Student: A cysteine sits on the helical surface of our target, a bacterial bAvd-like domain-containing protein. How does a nanobody fit there?

Target: MSLDKLQVYTKTSDYMCWLFPITTAFPKAQRFVLAQRIENTVLSIIECIIESNASRQKVPLIRQALTKLEVLQVLMRFAKDQRFVSLKQYEISSQRLAEIGRLLGGWMRQARQHESRSNPHAQSKPLGGQFGNPG

Starting nanobody: QVQLQESGGGLVQPGGSLRLSCAASGSISSFLVTGWYRQPPGKQREWVATINSDGNTHYADSVKGRFAISRDNAKNTVYLQMNDLKPEDTAVYYCNAFSLRQTSWGQGTQVTVSS

A model of the two together, with the target as the first chain:
């Protein structure tokens, strides 16, 4: 599918365009530690989305994107706690990341159904550790 | 590695216009986010405008309605059209770009708005 028609890609790209001016404005003393990590995590999510779109075996790549999204949520909370982002910016970020997470989750469910039909031997433990949730 | 070079800066009177160019040494089609930042004398670098690969644009409040960012993939160039310039727009202007493989910054171009 063309990337400009893939909703999870366009939403993540627009989030990046909104976020990177903010991380670029972090105080210079801490910028390379936290800001760079946030930026690299967003770029890694984009990479997973692009690779998943081009792959027949999407589930592992979408799972990696979801794990990186969880890391990003933690990093954005640290940025809010350090006051590098405002509470309002953190709320906007949280809403946008939740939407991206729902899109990734839906895509993974669709991909699991398709890959299960294409490669029945690939049906294995989809449960443990995927989101770090107790469930 | 793609390199960025700004041009188009100069001295202009208040109310005037300038168009900045940010030429890339390679294809910009892989750039996910490109933007303009500025550093006023004695101050920290601040964000001005961004454009993503889908063409969506964002602007700092201080420049909305006066500045316009655009990109031309065929010419591998990002532009900043600056209209109704004010003395507070005096700064070194930098472009940057993010791709999956690299983050790139230009060397900067001076814009001076003075009567």
């Amino acid at each position: 599918m063309s990337l400009d028609k893939l909703q999870v890609y366009t939403k993540t790209s627009d989030y990046m365009c909104w976020l990177f001016p903010i991380t670029t404005a972090f105080p210079k003393a801490q910028r390379f530690v936290l800001a760079q990590r946030i930026e690299n995590t967003v770029l890694s999510i984009i990479e997973c989305i692009i690779e998943s779109n081009a792959s027949r075996q999407k589930v592992p790549l979408i799972r990696q994107a979801l794990t990186k999204l969880e890391v990003l949520q933690v990093l954005m909370r640290f940025a809010k706690d350090q006051r590098f982002v405002s509470l309002k910016q953190y709320e906007i970020s949280s809403q946008r990341l939740a939407e991206i997470g729902r899109l990734l989750g839906g895509w993974m469910r669709q991909a699991r159904q398709h890959e299960s039909r294409s490669n029945p031997h690939a049906q294995s433990k989809p449960l443990g550790g995927q989101f770090g949730n107790p469930g | 590695q793609v390199q960025l070079q700004e041009s188009g800066g100069g001295l202009v009177q208040p109310g005037g216009s300038l168009r900045l160019s940010c030429a890339a040494s390679g294809s910009i089609s892989s750039f996910l986010v490109t933007g303009w930042y500025r550093q006023p004398p004695g101050k920290q670098r601040e964000w001005v405008a961004t454009i993503n690969s889908d063409g969506n644009t964002h602007y700092a409040d201080s420049v909305k309605g006066r500045f316009a960012i655009s990109r031309d993939n065929a010419k591998n160039t990002v532009y900043l059209q600056m209209n109704d310039l004010k003395p507070e727009d005096t700064a070194v202007y930098y472009c940057n770009a993010f791709s999956l493989r690299q983050t790139s910054w230009g060397q900067g171009t001076q814009v001076t708005v003075s009567s």

Tutor: Every structure and binding outcome here is computed, not measured. Numbering is sequential along each chain, with no antibody scheme. Each nanobody mutant is compared with the reference, the best design so far.

Student: What's the predicted verdict on N52S with S99D?

Tutor: Unfavorable: weaker binding. Neither the start nor this mutant docks convincingly, so contacts can't explain the effect of shortening a CDR2 side chain and adding an acid to CDR3.

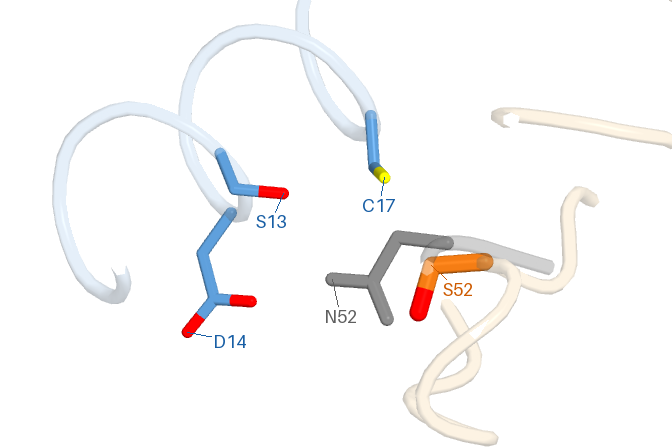
N52S near target Ser13, Asp14 and Cys17, with the old side chain gray, the new orange and target residues blue. Only one of the repeated predictions is pictured each time, with dashes for its possible hydrogen bonds; the description keeps to bonds found in a majority of the models.

Student: In what direction, if any, would F98M, S99F and L100K move binding?

Tutor: Downward, by prediction. They shift an aromatic ring along CDR3 and add a positive charge, but placement stays uncertain.

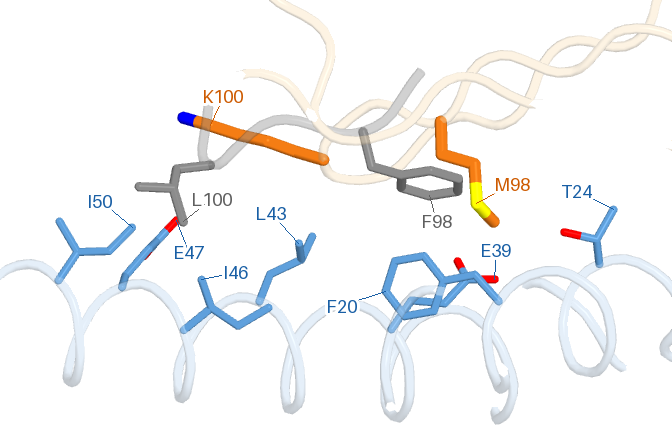
F98M and L100K with target residues including Phe20, Glu39 and Glu47.

Student: What impact do I51L, N52S and S53V have?

Tutor: Predicted binding strength decreases. CDR2 becomes less polar, with no reliable interface to show why that matters.

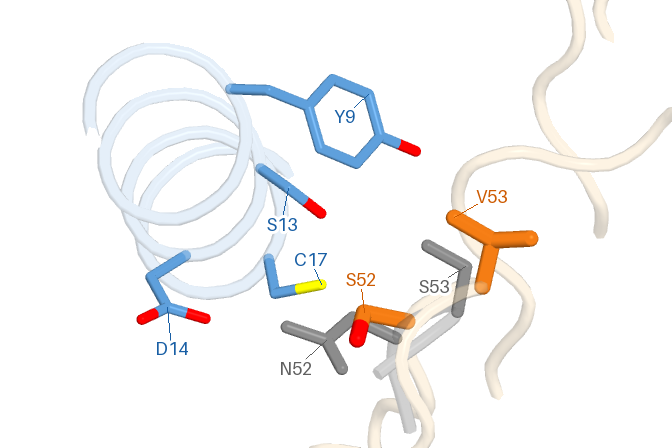
N52S and S53V near target Tyr9, Ser13, Asp14 and Cys17.

Student: Up, down or flat for V33P, N52S and H58F?

Tutor: Down, in the model. Proline restricts CDR1's backbone and phenylalanine lacks histidine's hydrogen bonding, but the docking is too doubtful to blame either.

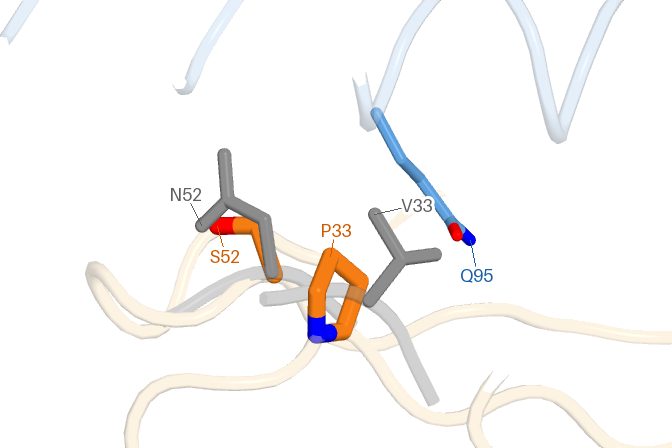
V33P and N52S with target Gln95, the old binder overlaid on the new pose.

Student: What's the verdict on N52S with N56S?

Tutor: Unfavorable: weaker predicted binding. Two CDR2 amides become shorter hydroxyl side chains, with no identifiable partners.

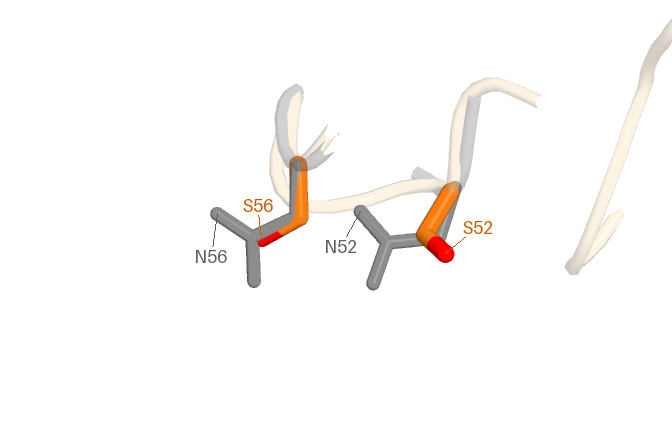
N52S and N56S, the old binder overlaid on the new pose, with no target residue near enough to draw.

Student: Which way would N52V, F98L and L100F move binding?

Tutor: The prediction points downward. CDR2 loses an amide and CDR3's phenylalanine and leucine trade places, without settling on the target.

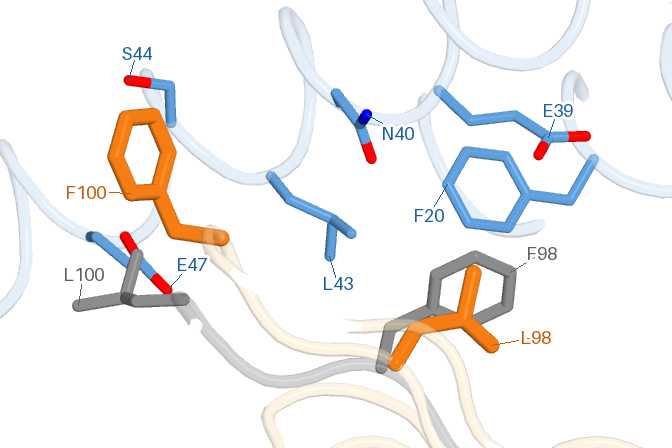
F98L and L100F near target Phe20, Leu43 and Glu47, the old binder overlaid on the new pose.

Student: And the impact of L32I with N56S?

Tutor: Computed binding strength decreases. These modest changes to CDR1 and CDR2 leave no trustworthy contacts to interpret.

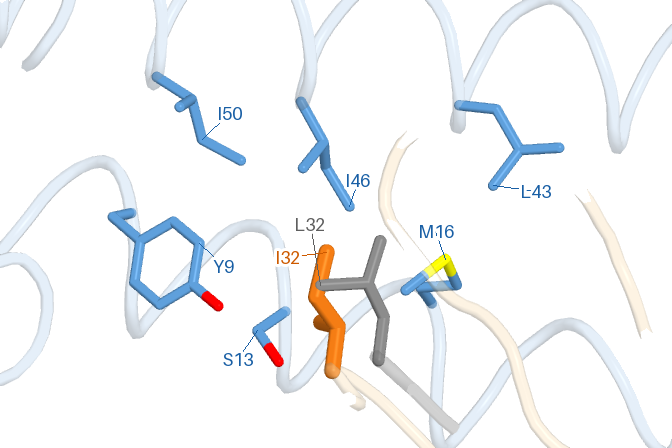
L32I with target residues including Tyr9, Met16 and Ile46.

Student: Up, down or flat for V33L, N56P and L100F?

Tutor: Down, as predicted. CDR1 and CDR3 gain bulk and CDR2 a proline, but the pose is unresolved. The start remains the reference, though comparisons between such uncertain complexes say little about individual positions.

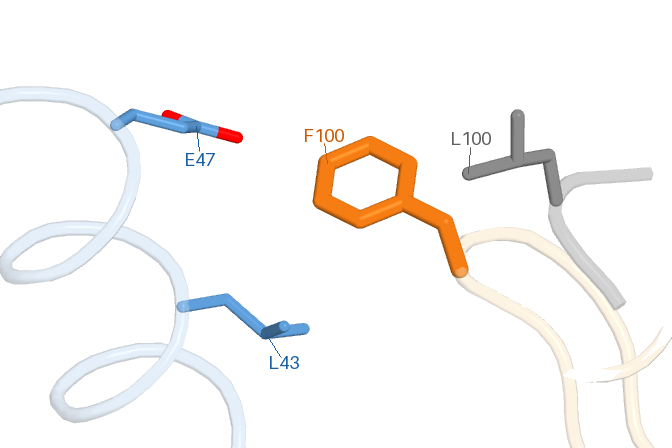
L100F near target Leu43 and Glu47, the old binder overlaid on the new pose.

Student: What's the verdict on D54L with T103E?

Tutor: Favorable: much stronger predicted binding, and this becomes the reference. A defined pose appears, with CDR2's Leu54 resting against target Asp4, Tyr9 and Thr10. Leucine plausibly suits the tyrosine ring and threonine methyl, whereas aspartate might be repelled by Asp4. In CDR3, Glu103 forms a salt bridge with target Arg31 but sits near the like-charged Glu39. Neither mutation can take sole credit.

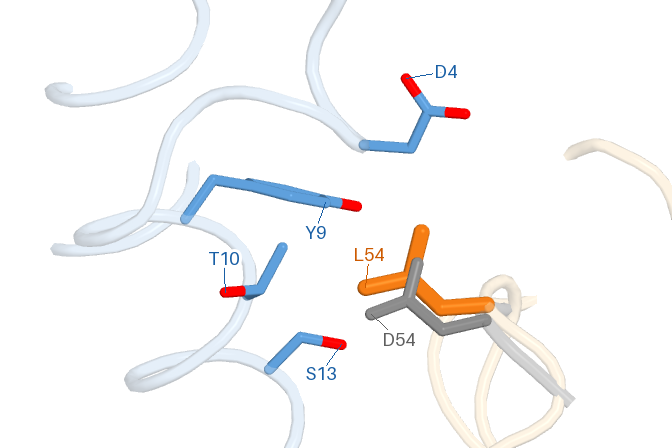
D54L with target Asp4, Tyr9, Thr10 and Ser13.

Student: In what direction would N52R with N56H move binding?

Tutor: Sharply downward, by prediction. In the reference, CDR2's Asn52 hydrogen-bonds to target Ser13 and lies against Cys17, while Asn56 grazes Asp14 and Cys17. The mutant loses any dependable pose. Perhaps the larger side chains don't fit so close to the helix.

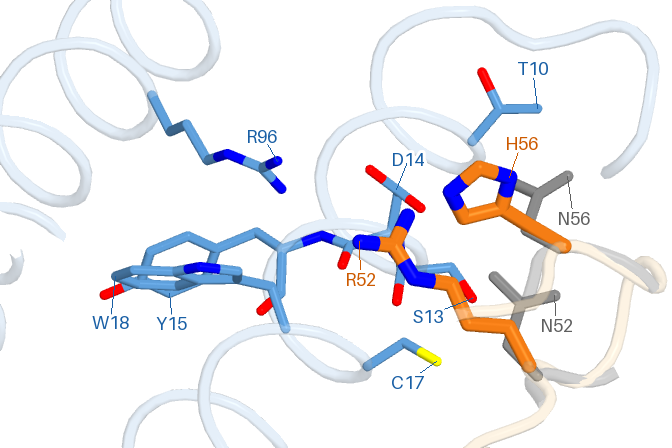
N52R and N56H overlaid on the earlier pose, near target residues including Ser13, Asp14 and Cys17.

Student: What impact do S53D, N56S and R101K have?

Tutor: Predicted binding strength increases, and all three carry forward. Where Ser53 only brushes target Tyr9 and Ser13, Asp53 hydrogen-bonds to both and packs against Tyr9. A carboxylate is a good acceptor for their hydroxyls. Ser56 turns a glancing contact into a hydrogen bond with target Asp14. Neither arginine nor lysine at CDR3 position 101 holds a lasting contact, so CDR2 is the likelier source of the gain. N56S also appears in two earlier losing mutants, so its value may depend on context.

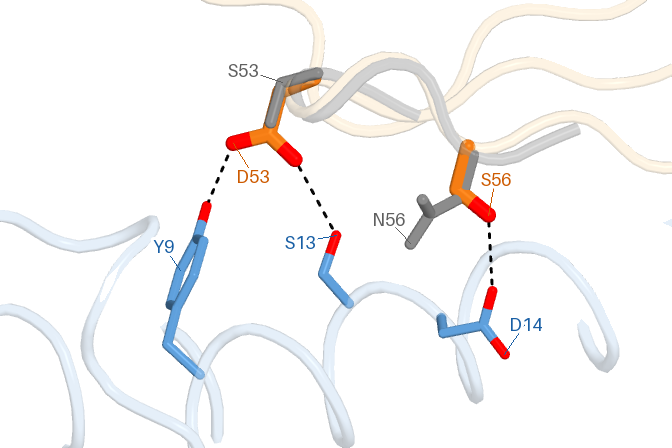
S53D and N56S with target Tyr9, Ser13 and Asp14.

Student: Up, down or flat for H58D with F98L?

Tutor: Far down, in the model. In the reference, CDR2's His58 hydrogen-bonds to target Asp14 and covers Cys17, while CDR3's Phe98 packs against Phe20 and Glu39. The mutant docks differently, with Asp58 skimming target Arg109 and Leu98 meeting Leu66 and Met108. An acid facing Asp14 and a missing ring beside Phe20 could each undermine the former pose.

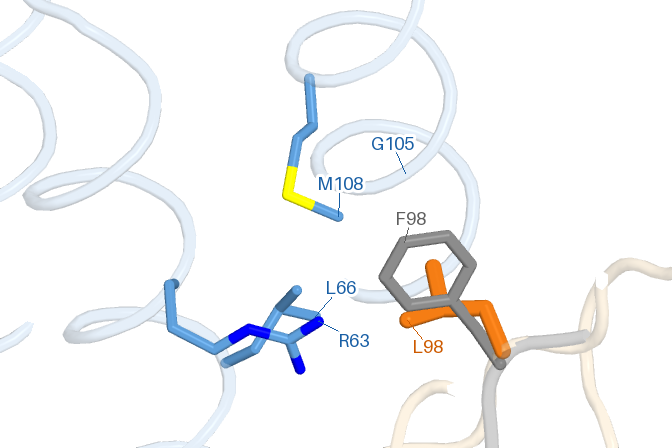
F98L near target Arg63, Leu66, Gly105 and Met108, the old binder overlaid on the new pose.

Student: What's the verdict on H58Y with E103R?

Tutor: Favorable: stronger predicted binding, giving a new reference. Tyr58 keeps histidine's hydrogen bond to target Asp14 and its contact with Cys17, again offering a ring with a donor. Arg103 replaces a like-charge pairing with a salt bridge to target Glu39. The nanobody's Val33 also gains Phe20, its Asn52 bonds to Asp14, and its Thr50 shifts from Pro21 to Cys17. Any of these could contribute.

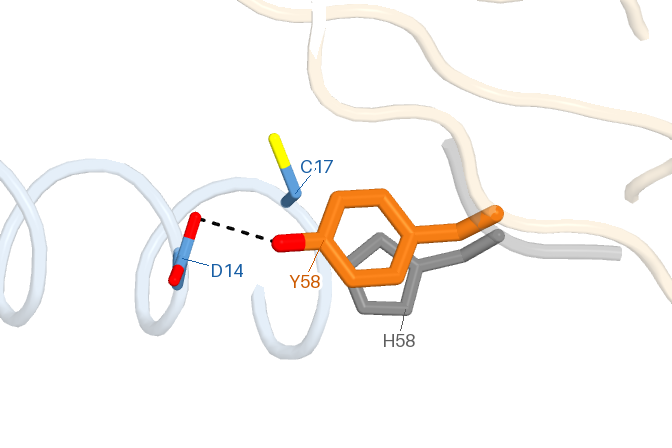
H58Y with target Asp14 and Cys17.

Student: Which way, if any, would N52S, Q102G and R103E move binding?

Tutor: Predicted binding stays about where it is, and the reference stands. Ser52 keeps target Cys17 but loses asparagine's hydrogen bonds to Ser13 and Asp14. Glu103 gives up the salt bridge and again sits near Glu39. In CDR3, Gly102 just reaches target Leu43, whereas glutamine has no stable partner.

There may be compensation: the nanobody's Thr50 trades packing on Cys17 for a hydrogen bond to its backbone and regains Pro21, while Tyr58 adds target Trp18. The lost bonds therefore look dispensable in this combination.

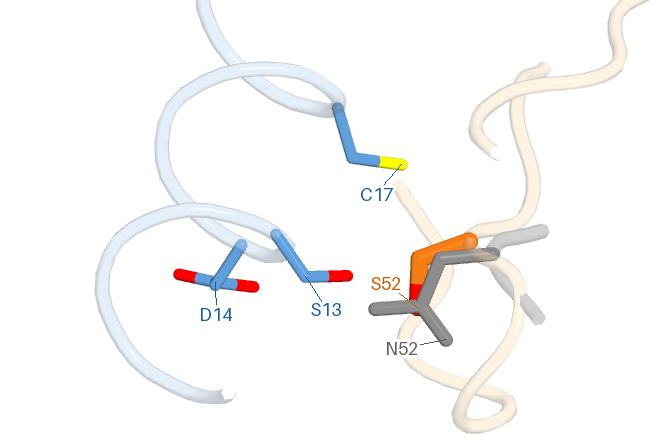
N52S with target Ser13, Asp14 and Cys17.

Student: What impact does I51N with F98D have?

Tutor: Computed binding strength decreases steeply, and no credible pose survives. CDR2's Ile51 hardly touches target Cys17, so a polar replacement might instead disturb the loop's support. Asp98 removes the ring from target Phe20 and would put an acid beside Glu39. Either could be responsible.

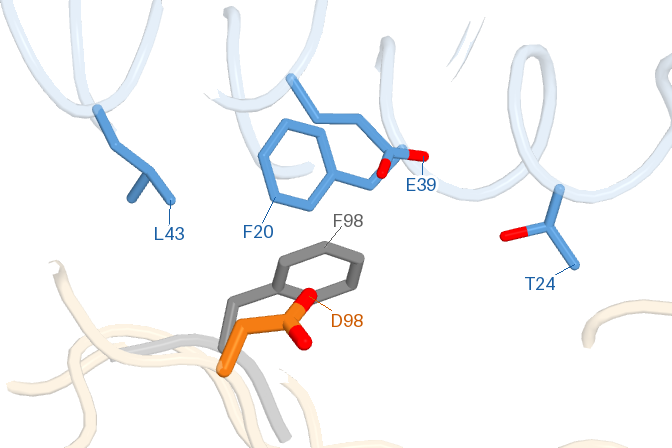
F98D with target Phe20, Thr24, Glu39 and Leu43.

Student: So which design is best, and what does this target want?

Tutor: The one carrying S53D, D54L, N56S, H58Y, R101K and T103R. Its interface is confidently modelled, and its predicted binding far exceeds the start's.

Final nanobody: QVQLQESGGGLVQPGGSLRLSCAASGSISSFLVTGWYRQPPGKQREWVATINDLGSTYYADSVKGRFAISRDNAKNTVYLQMNDLKPEDTAVYYCNAFSLKQRSWGQGTQVTVSS

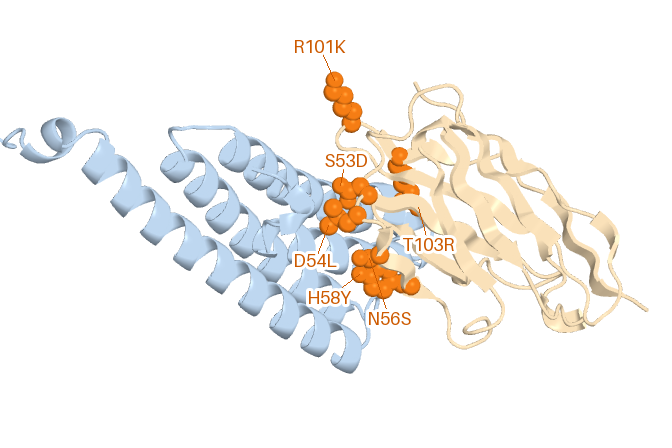
The final complex, target pale blue and binder pale orange, with side chains that differ from the start as orange spheres.

Tutor: The predictions favor a CDR2 that mixes packing with hydrogen bonds: leucine at 54 against target Tyr9 and Thr10, an acceptor at 53 for Tyr9 and Ser13, a compact polar residue at 52 by Cys17, and a ring with a donor at 58 for Asp14. In CDR3, they favor phenylalanine at 98 against target Phe20. Arginine at 103 suits Glu39 but appears optional.

Further packing comes from the nanobody's Leu32 and Val33 on target Met16, Leu100 on Glu47, and framework Tyr37, Trp47 and Trp105 across Pro21 and Thr24.

The predictions discourage acids at 54, 58 and 98, extra bulk at 52 and 56, and a polar residue at 51, though each warning rests on mutations made in combination.